The site on 4-aminobutyrate aminotransferase from Legionella cherrii poses a problem of mixed chemistry. Leucine, methionine and valine side chains form a greasy surface, but backbone polar groups lie among them and arginines stand alongside. A binder must cover the hydrocarbon while compensating the polar groups for any water it displaces.

The target sequence is: MKHVSTLSKVLHTKLSGFKEKYEIVGDFRGLGVMQAIELVEDKTTKEPNKAAADRLTRFCLEHGLVVLSCGGYGNVIRLLMPLSTDVNDLEIGLSIIEKGLKTL

The starting minibinder, of 68 residues, is: DNIYSEEAMEERLEIVQELAEKSGSPVVKEDAEGIKKLLEAYKETKDPIYAILFVQYAQYYIDIVKNQ

The predicted pose of the binder on its target:
Amino acid sequence: MKHVSTLSKVLHTKLSGFKEKYEIVGDFRGLGVMQAIELVEDKTTKEPNKAAADRLTRFCLEHGLVVLSCGGYGNVIRLLMPLSTDVNDLEIGLSIIEKGLKTL
Amino acid sequence: DNIYSEEAMEERLEIVQELAEKSGSPVVKEDAEGIKKLLEAYKETKDPIYAILFVQYAQYYIDIVKNQ
Repeated sequence: MKHVSTLSKVLHTKLSGFKEKYEIVGDFRGLGVMQAIELVEDKTTKEPNKAAADRLTRFCLEHGLVVLSCGGYGNVIRLLMPLSTDVNDLEIGLSIIEKGLKTL
Repeated sequence: DNIYSEEAMEERLEIVQELAEKSGSPVVKEDAEGIKKLLEAYKETKDPIYAILFVQYAQYYIDIVKNQ
């Protein structure tokens, strides 16, 4: 019955994987399903990467995925899938994000 | 009352911002900024998706932050 809790677990697993796999993903954070990723020049310096965030935002929107940039440096991308999204559609949305990450 | 009116959404945002201000958690404050950005996107674009997302996420935020 806890659909939102299920979405939260899927997000945490996938975003943790992105953080491990992609140097440009410096962190992920948020409350429950309100998850965001922080884009950096590299994980050691954590220098903000606004250009990557702008490109990823555009890529996602062009592929039908609503995201918004946030943070004082504009390098945090907030994931904003409807709370009624089923797991399969969430995974499609996460695959769009990963494809966008690969273009960076 | 229309929950999708800008007045109703601004009132809901005030609740979100009050909860964020009372919290000592940077993540709680950052999430409130995200909710504010949804309302800003709606005002700029008039795309109803942003109003729909705002209503869902503002209520979700209020529920989880009040329950700690």

The binder's second helix runs past target R29, R78 and C70, while its third lies over target V33, M34 and L80 to L83. Each design mutates the best so far, called the template, and is compared with it. All structures and changes in binding are computed, and none has been confirmed by measurement.

## Design 1: V27I

The modeled complex suggests that V27I leaves binding essentially unchanged. In the second helix, isoleucine rests against target G30 and L31 just as valine does. The extra carbon finds no new partner, and the starting design remains the template.

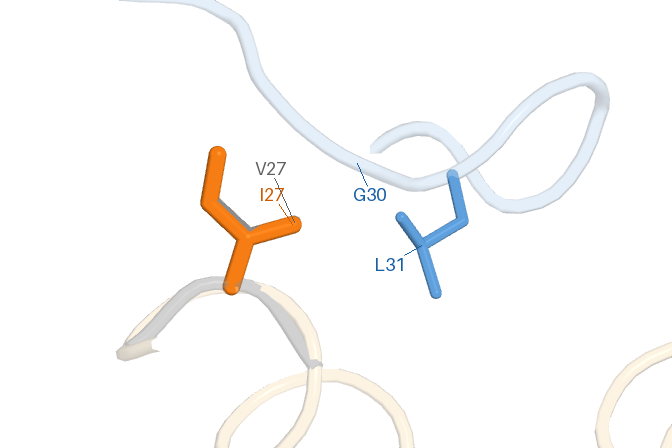
V27I beside target G30 and L31, with the old side chain gray, the new one orange and target residues blue. The close-ups each come from a single predicted structure, whose polar contacts are dashed; the text goes by what most predictions agree on, which may be fewer bonds.

## Design 2: D31A

D31A gives a better binder, by prediction. The aspartate, in the second helix, forms a salt bridge with target R78 and a hydrogen bond to the backbone of target L31. Alanine surrenders these but still touches target L31 and M34. Meanwhile binder E30 takes up a salt bridge with R78, and binder E33 reaches target C70 and the backbone of G71, although binder V28 and L53 lose some packing.

A carboxylate is costly to strip of water, so a methyl group plausibly suits this greasy spot better, especially when a neighbor can serve the arginine. D31A enters the template.

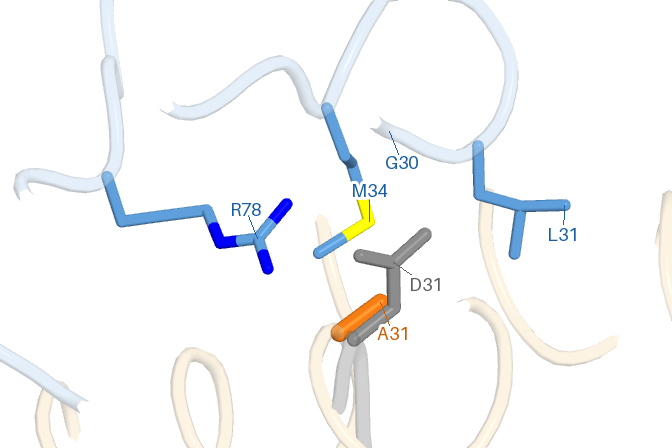
D31A with target G30, L31, M34 and R78.

## Design 3: A31P+I49L+Y60R

With A31P+I49L+Y60R in place, the target is predicted to be engaged less well than by the template. Proline shifts from target L31 toward R78, and binder I35 loses target M34. In the third helix, arginine at 60 keeps target V4 and L83 but gives up the tyrosine's hold on V33 and M34. Position 49 only grazes target V66 either way. A strained helix and thinner hydrophobic cover are both plausible causes.

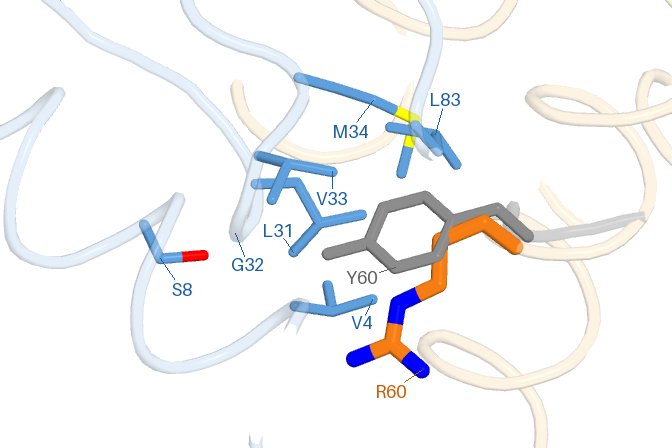
Y60R with target V4, V33, M34, L83 and their neighbors.

## Design 4: D63N

D63N appears inconsequential for predicted binding. Neither the acid nor the amide at this third-helix position keeps steady contact with the target. Binder K37 loses its hydrogen bond to the backbone of target S69 at no evident cost. The template is unchanged.

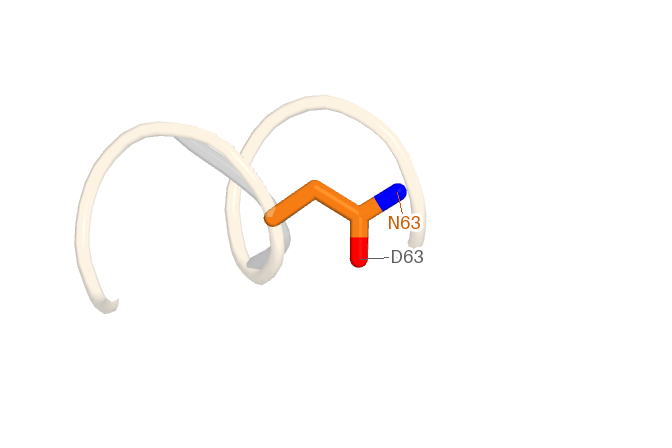
D63N, with no target residue near enough to be drawn.

## Design 5: A31R+L53R+Y60W

On a first look, A31R+L53R+Y60W seems to hurt predicted binding badly. No reliable bound arrangement emerges, so only the former contacts can guide interpretation. Binder A31 lies against target L31 and M34, and binder L53 against target V66 and P82. Arginines would bring bulk and charge to both nonpolar patches, while tryptophan may crowd the space that Y60 fills. Their separate effects are unknown.

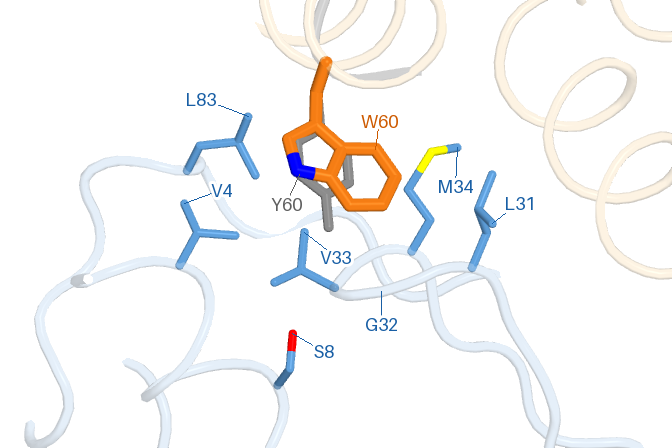
Y60W, laid onto the template's pose, with target V4, V33, M34 and L83 among the residues drawn.

## Design 6: V27D+A31E+Y50F

The binder receives V27D+A31E+Y50F, and the computed outcome is a steep decline. Glutamate at 31 forms a salt bridge with target R78, but binder E30 loses its own, and binder E33 lets go of target C70 and G71. This largely reverses the rearrangement seen with D31A. Aspartate at 27 loses target G30 and sets a charge against L31, while position 50 touches target V66 with either ring. The new ion pair may merely displace an existing one, at the price of putting acids on a nonpolar surface.

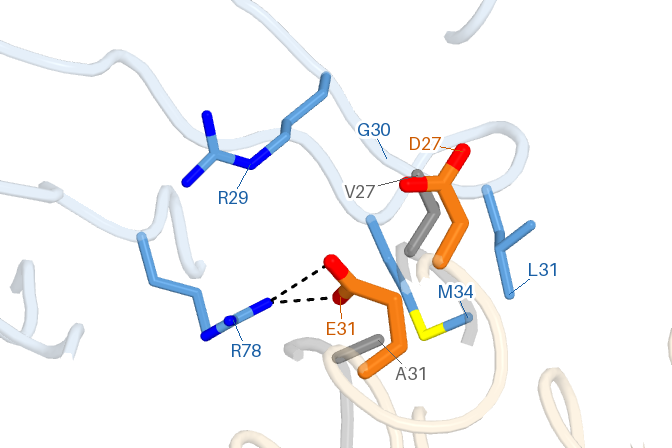
A31E and V27D with target R29, G30, L31, M34 and R78.

## Design 7: Q56L

The modeled complex suggests that Q56L greatly loosens binding. Glutamine, in the third helix, lies against target L83 and hydrogen-bonds to its backbone. Leucine cannot make that bond and hardly reaches the residue. Farther away, binder E33 loses target C70 and binder K37 loses S69, while binder E30 gains some packing on target R29. The amide probably acts as a directional anchor that hydrocarbon of similar size cannot replace.

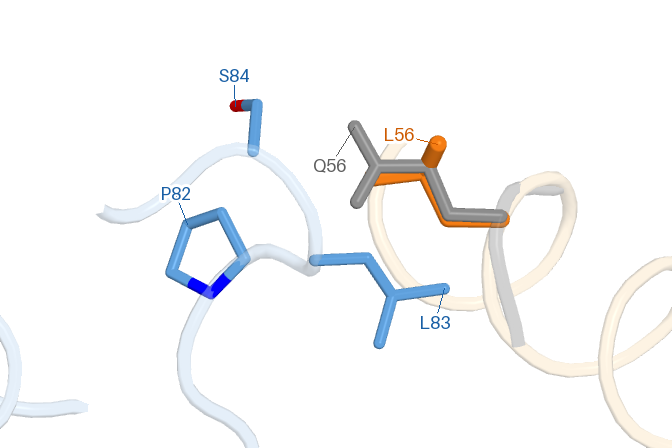
Q56L beside target P82, L83 and S84.

## Design 8: A31L+L53F+I64T

A31L+L53F+I64T yields a worse binder in the prediction. Leucine at 31 extends to target R78, while binder E30 loses its salt bridge there and binder E33 loses target C70 and G71. Phenylalanine at 53 trades target V66 for L80 and M81, keeping P82. Threonine at 64 scarcely meets target L31, which isoleucine covers. No single cause is established, but a larger residue at 31 again accompanies disruption of the neighboring polar contacts.

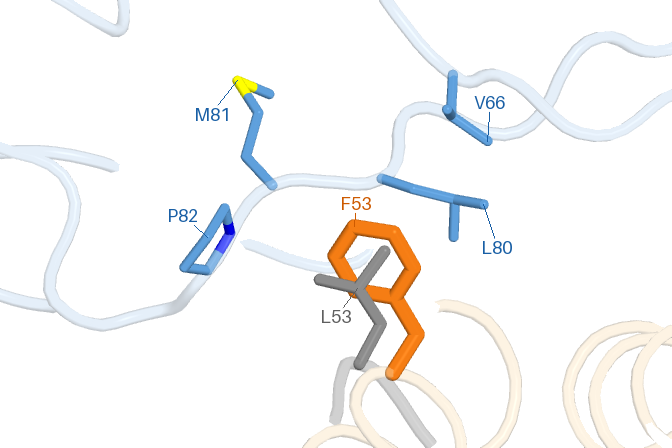
L53F with target V66, L80, M81 and P82.

## Design 9: A31P

With A31P alone in place, the modeled target is engaged less well than by the template. Proline touches target M34 and R78 but leaves L31. Binder Y61 also loses target L31, and binder E30 loses its salt bridge to R78. Proline lacks the amide hydrogen that a helix uses, so local distortion is a reasonable inference. This mutation could account for the decline in design 3, which therefore says little about Y60R or I49L.

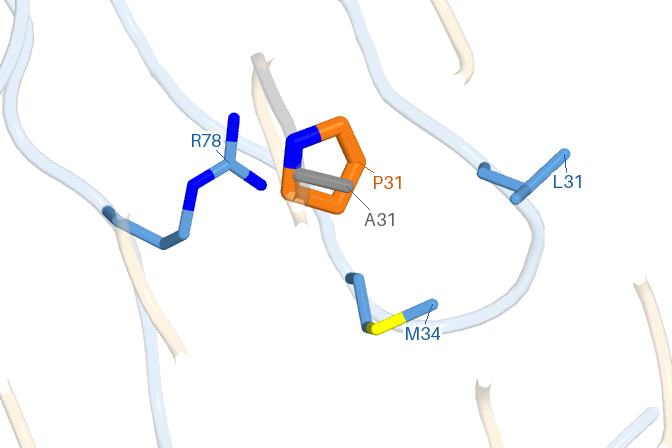
A31P with target L31, M34 and R78.

## Design 10: E30R+Y57R+Y61F

E30R+Y57R+Y61F appears severely detrimental to predicted binding, and the complex cannot be modeled with confidence. In the template, binder E30 pairs with target R29 and R78, so arginine would put like charges together. Binder Y57 spans target M34, L80, M81 and L83 and hydrogen-bonds to the M81 backbone, a nonpolar setting ill suited to arginine. Y61F, over target L31 and M34, removes only a hydroxyl. The loss cannot be divided among them.

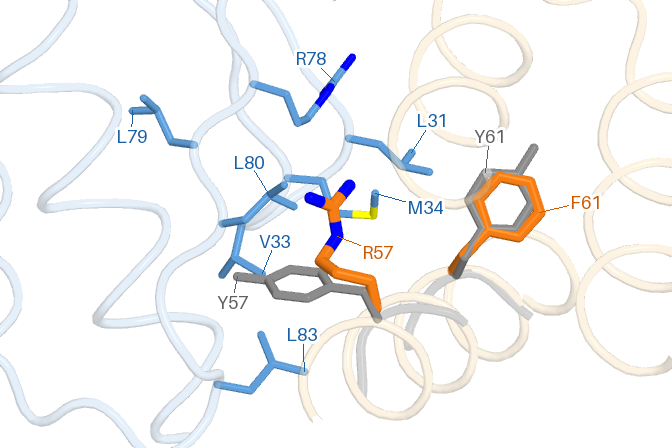
Y57R and Y61F, laid onto the template's pose, with target L31, M34, L80, L83 and nearby residues.

## Design 11: L38W+Y60Q+I64R

At first pass, L38W+Y60Q+I64R seems to hurt predicted binding greatly, again leaving no dependable pose. Binder L38 normally fits against target L68 and L80, where tryptophan may be too large. The other mutations replace the ring over target V33 and M34, and the isoleucine on target L31, with flexible polar chains. Crowding and lost packing could both contribute.

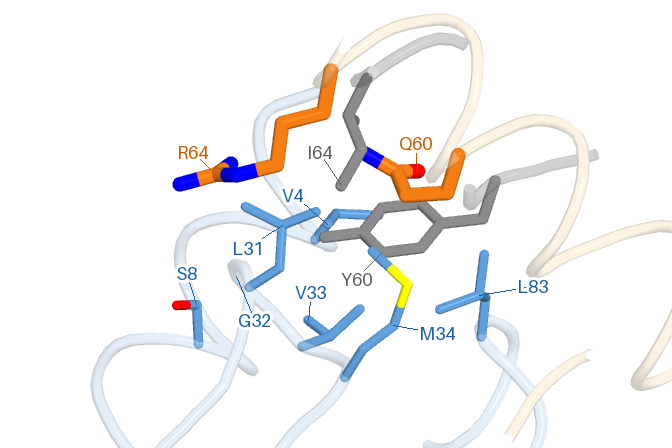
Y60Q and I64R with target V4, L31, V33, M34 and L83 among the residues drawn.

## Design 12: E30K

A single change, E30K, is made to the binder, and predicted binding declines sharply. No trustworthy pose is found. Lysine puts a positive charge where glutamate bridges target R29 and R78, presumably turning attraction into repulsion. Charge reversal here is damaging by itself, which also offers a sufficient explanation for design 10.

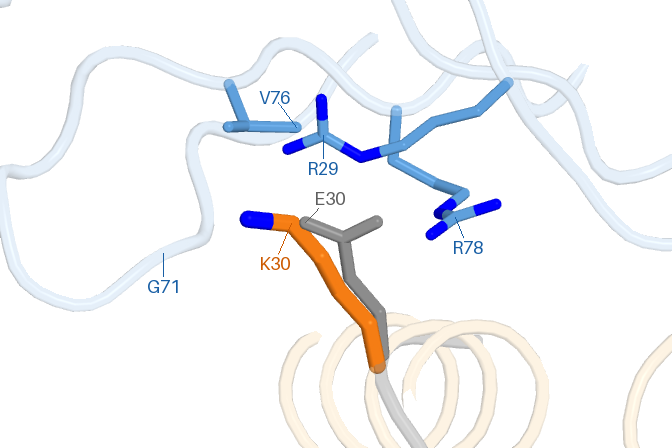
E30K, laid onto the template's pose, with target R29, G71, V76 and R78.

## Design 13: K37Q+Q56L+Y57F

The modeled complex suggests that K37Q+Q56L+Y57F loosens binding considerably. Each mutation removes a hydrogen bond to the target backbone: binder position 37 to S69, 56 to L83, and 57 to M81. Much of the local packing survives, but positions 56 and 57 both leave target L83, and binder A31 lifts off target L31 and M34. Since Q56L alone is predicted to be very costly, the price of the other mutations remains uncertain.

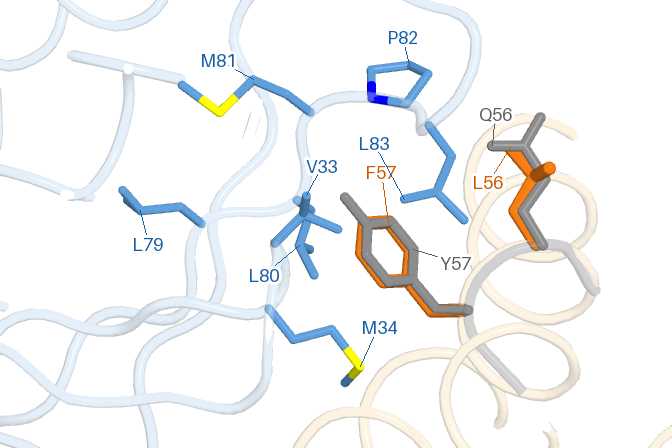
Y57F and Q56L with target V33, M34 and L79 to L83.

## Design 14: M9Q+G34S+I64E

M9Q+G34S+I64E produces a better binder, as computed. Glycine at 34, in the second helix, only brushes target L68 and C70, whereas serine packs against target R78 and hydrogen-bonds to it. Binder V27 gains target R29 and binder E30 gains C70, although binder A31 loses target L31 and binder K37 loses C70.

Glutamate at 64 still lies on target L31, presumably through its methylene groups, and position 9, in the first helix, has no steady target contact before or after. The serine offers the most visible explanation, but this design cannot assign credit. All three mutations enter the template.

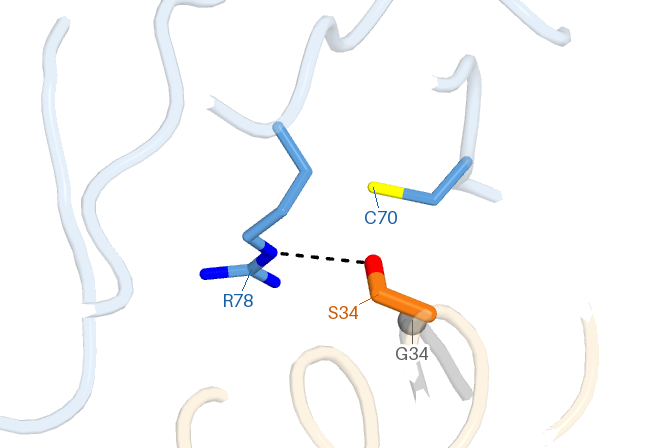
G34S beside target C70 and R78.

## Design 15: Y60F

With Y60F in place, the target is predicted to be engaged about as well as by the template. Phenylalanine loses the hydrogen bond to the backbone of target V33, but keeps the tyrosine's packing and adds target L31 and G32. Binder E30 also loses its salt bridge to target R78. Broader packing may offset these losses, suggesting that the ring matters more than its hydroxyl. The template keeps tyrosine.

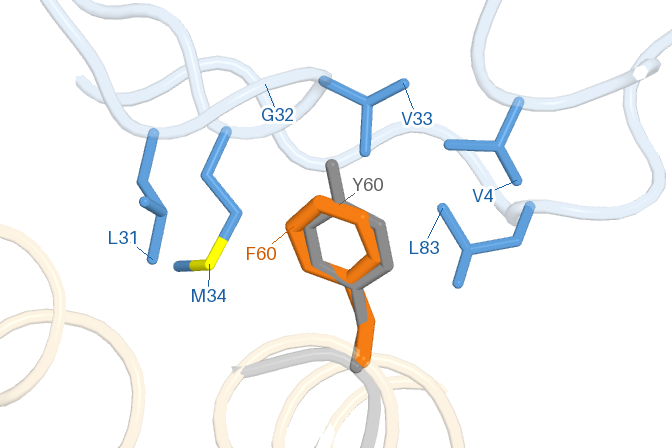
Y60F with target V4, L31 to M34, and L83.

## Design 16: S34G

S34G appears detrimental to predicted binding. Restoring glycine removes the hydrogen bond and close packing with target R78. Binder V27 slips from target R29 to L31 and binder E30 leaves target C70, while binder Y50 gains target V66. Because Q9 and E64 remain, this reversal isolates a contribution from serine, which probably both holds the arginine and makes the helix less flexible than glycine does. The template retains it.

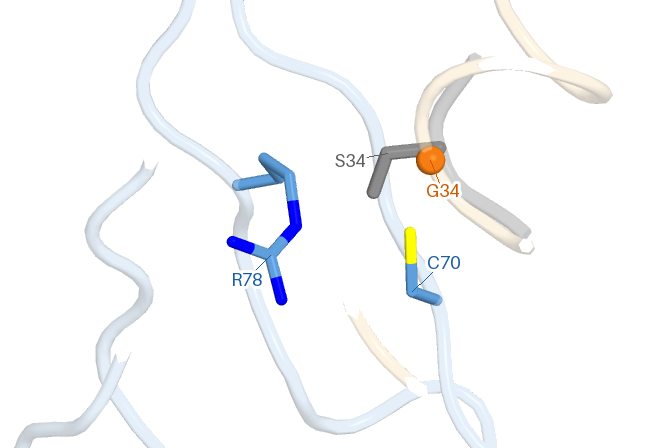
S34G beside target C70 and R78.

## Design 17: S34E+I35L+Y61F

On a quick reading, S34E+I35L+Y61F seems to hurt predicted binding severely. Glutamate at 34 forms a salt bridge with target R78 and touches C70, but binder E30 loses C70 and its backbone hydrogen bond to R78, and binder V27 loses target R29. Leucine at 35 keeps target M34, whereas phenylalanine at 61 loses it. The longer acid may disturb its neighbors, though the other mutations could share responsibility. The template stands.

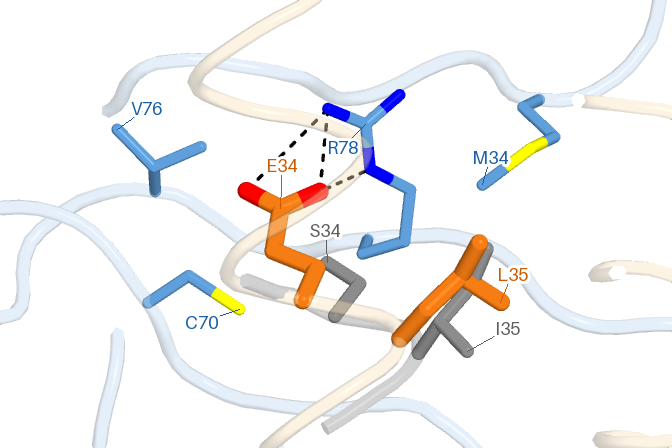
S34E and I35L with target M34, C70, V76 and R78.

## What the site asks of a binder

The best design overall is design 14, which carries M9Q+D31A+G34S+I64E and is predicted, with a confidently modeled interface, to bind far better than the start.

Its sequence is: DNIYSEEAQEERLEIVQELAEKSGSPVVKEAAESIKKLLEAYKETKDPIYAILFVQYAQYYIDEVKNQ

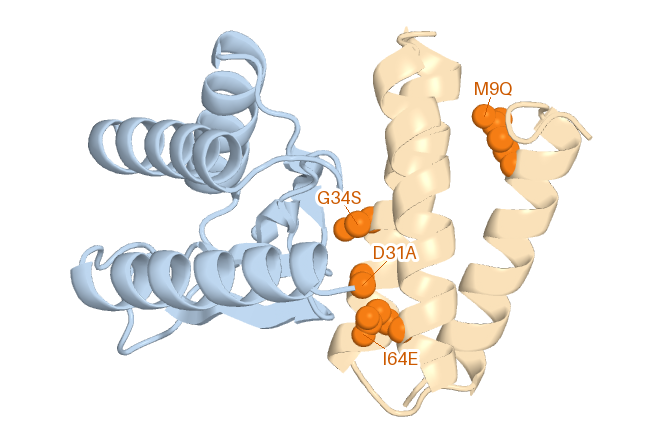
The final complex, with the target pale blue, the binder pale orange and side chains that differ from the start as orange spheres.

Along the binder's second helix, the predictions favor an acid at 30, facing target R29 and R78, with small residues nearby: alanine at 31 against target M34, and serine at 34 to hydrogen-bond with R78. Binder E33 and K37 add bonds to the target backbone, while I35 and L38 supply nonpolar packing.

Along the third helix, they favor glutamine at 56 for the backbone of target L83, and accept either tyrosine or phenylalanine at 60. Binder L53, Y57 and Y61 cover the hydrophobic surface, though their replacements were examined only in combinations. Conservative changes at 27 and 63 make little difference, and the individual value of Q9 and E64 is unresolved.

The predictions argue against a positive charge at 30, proline at 31, glycine at 34 and leucine at 56. More tentatively, they disfavor larger or charged residues at 31, a long acid at 34, and arginine on the greasy patches. An added salt bridge to target R78 is no assurance of better predicted binding when it disturbs the contacts around it.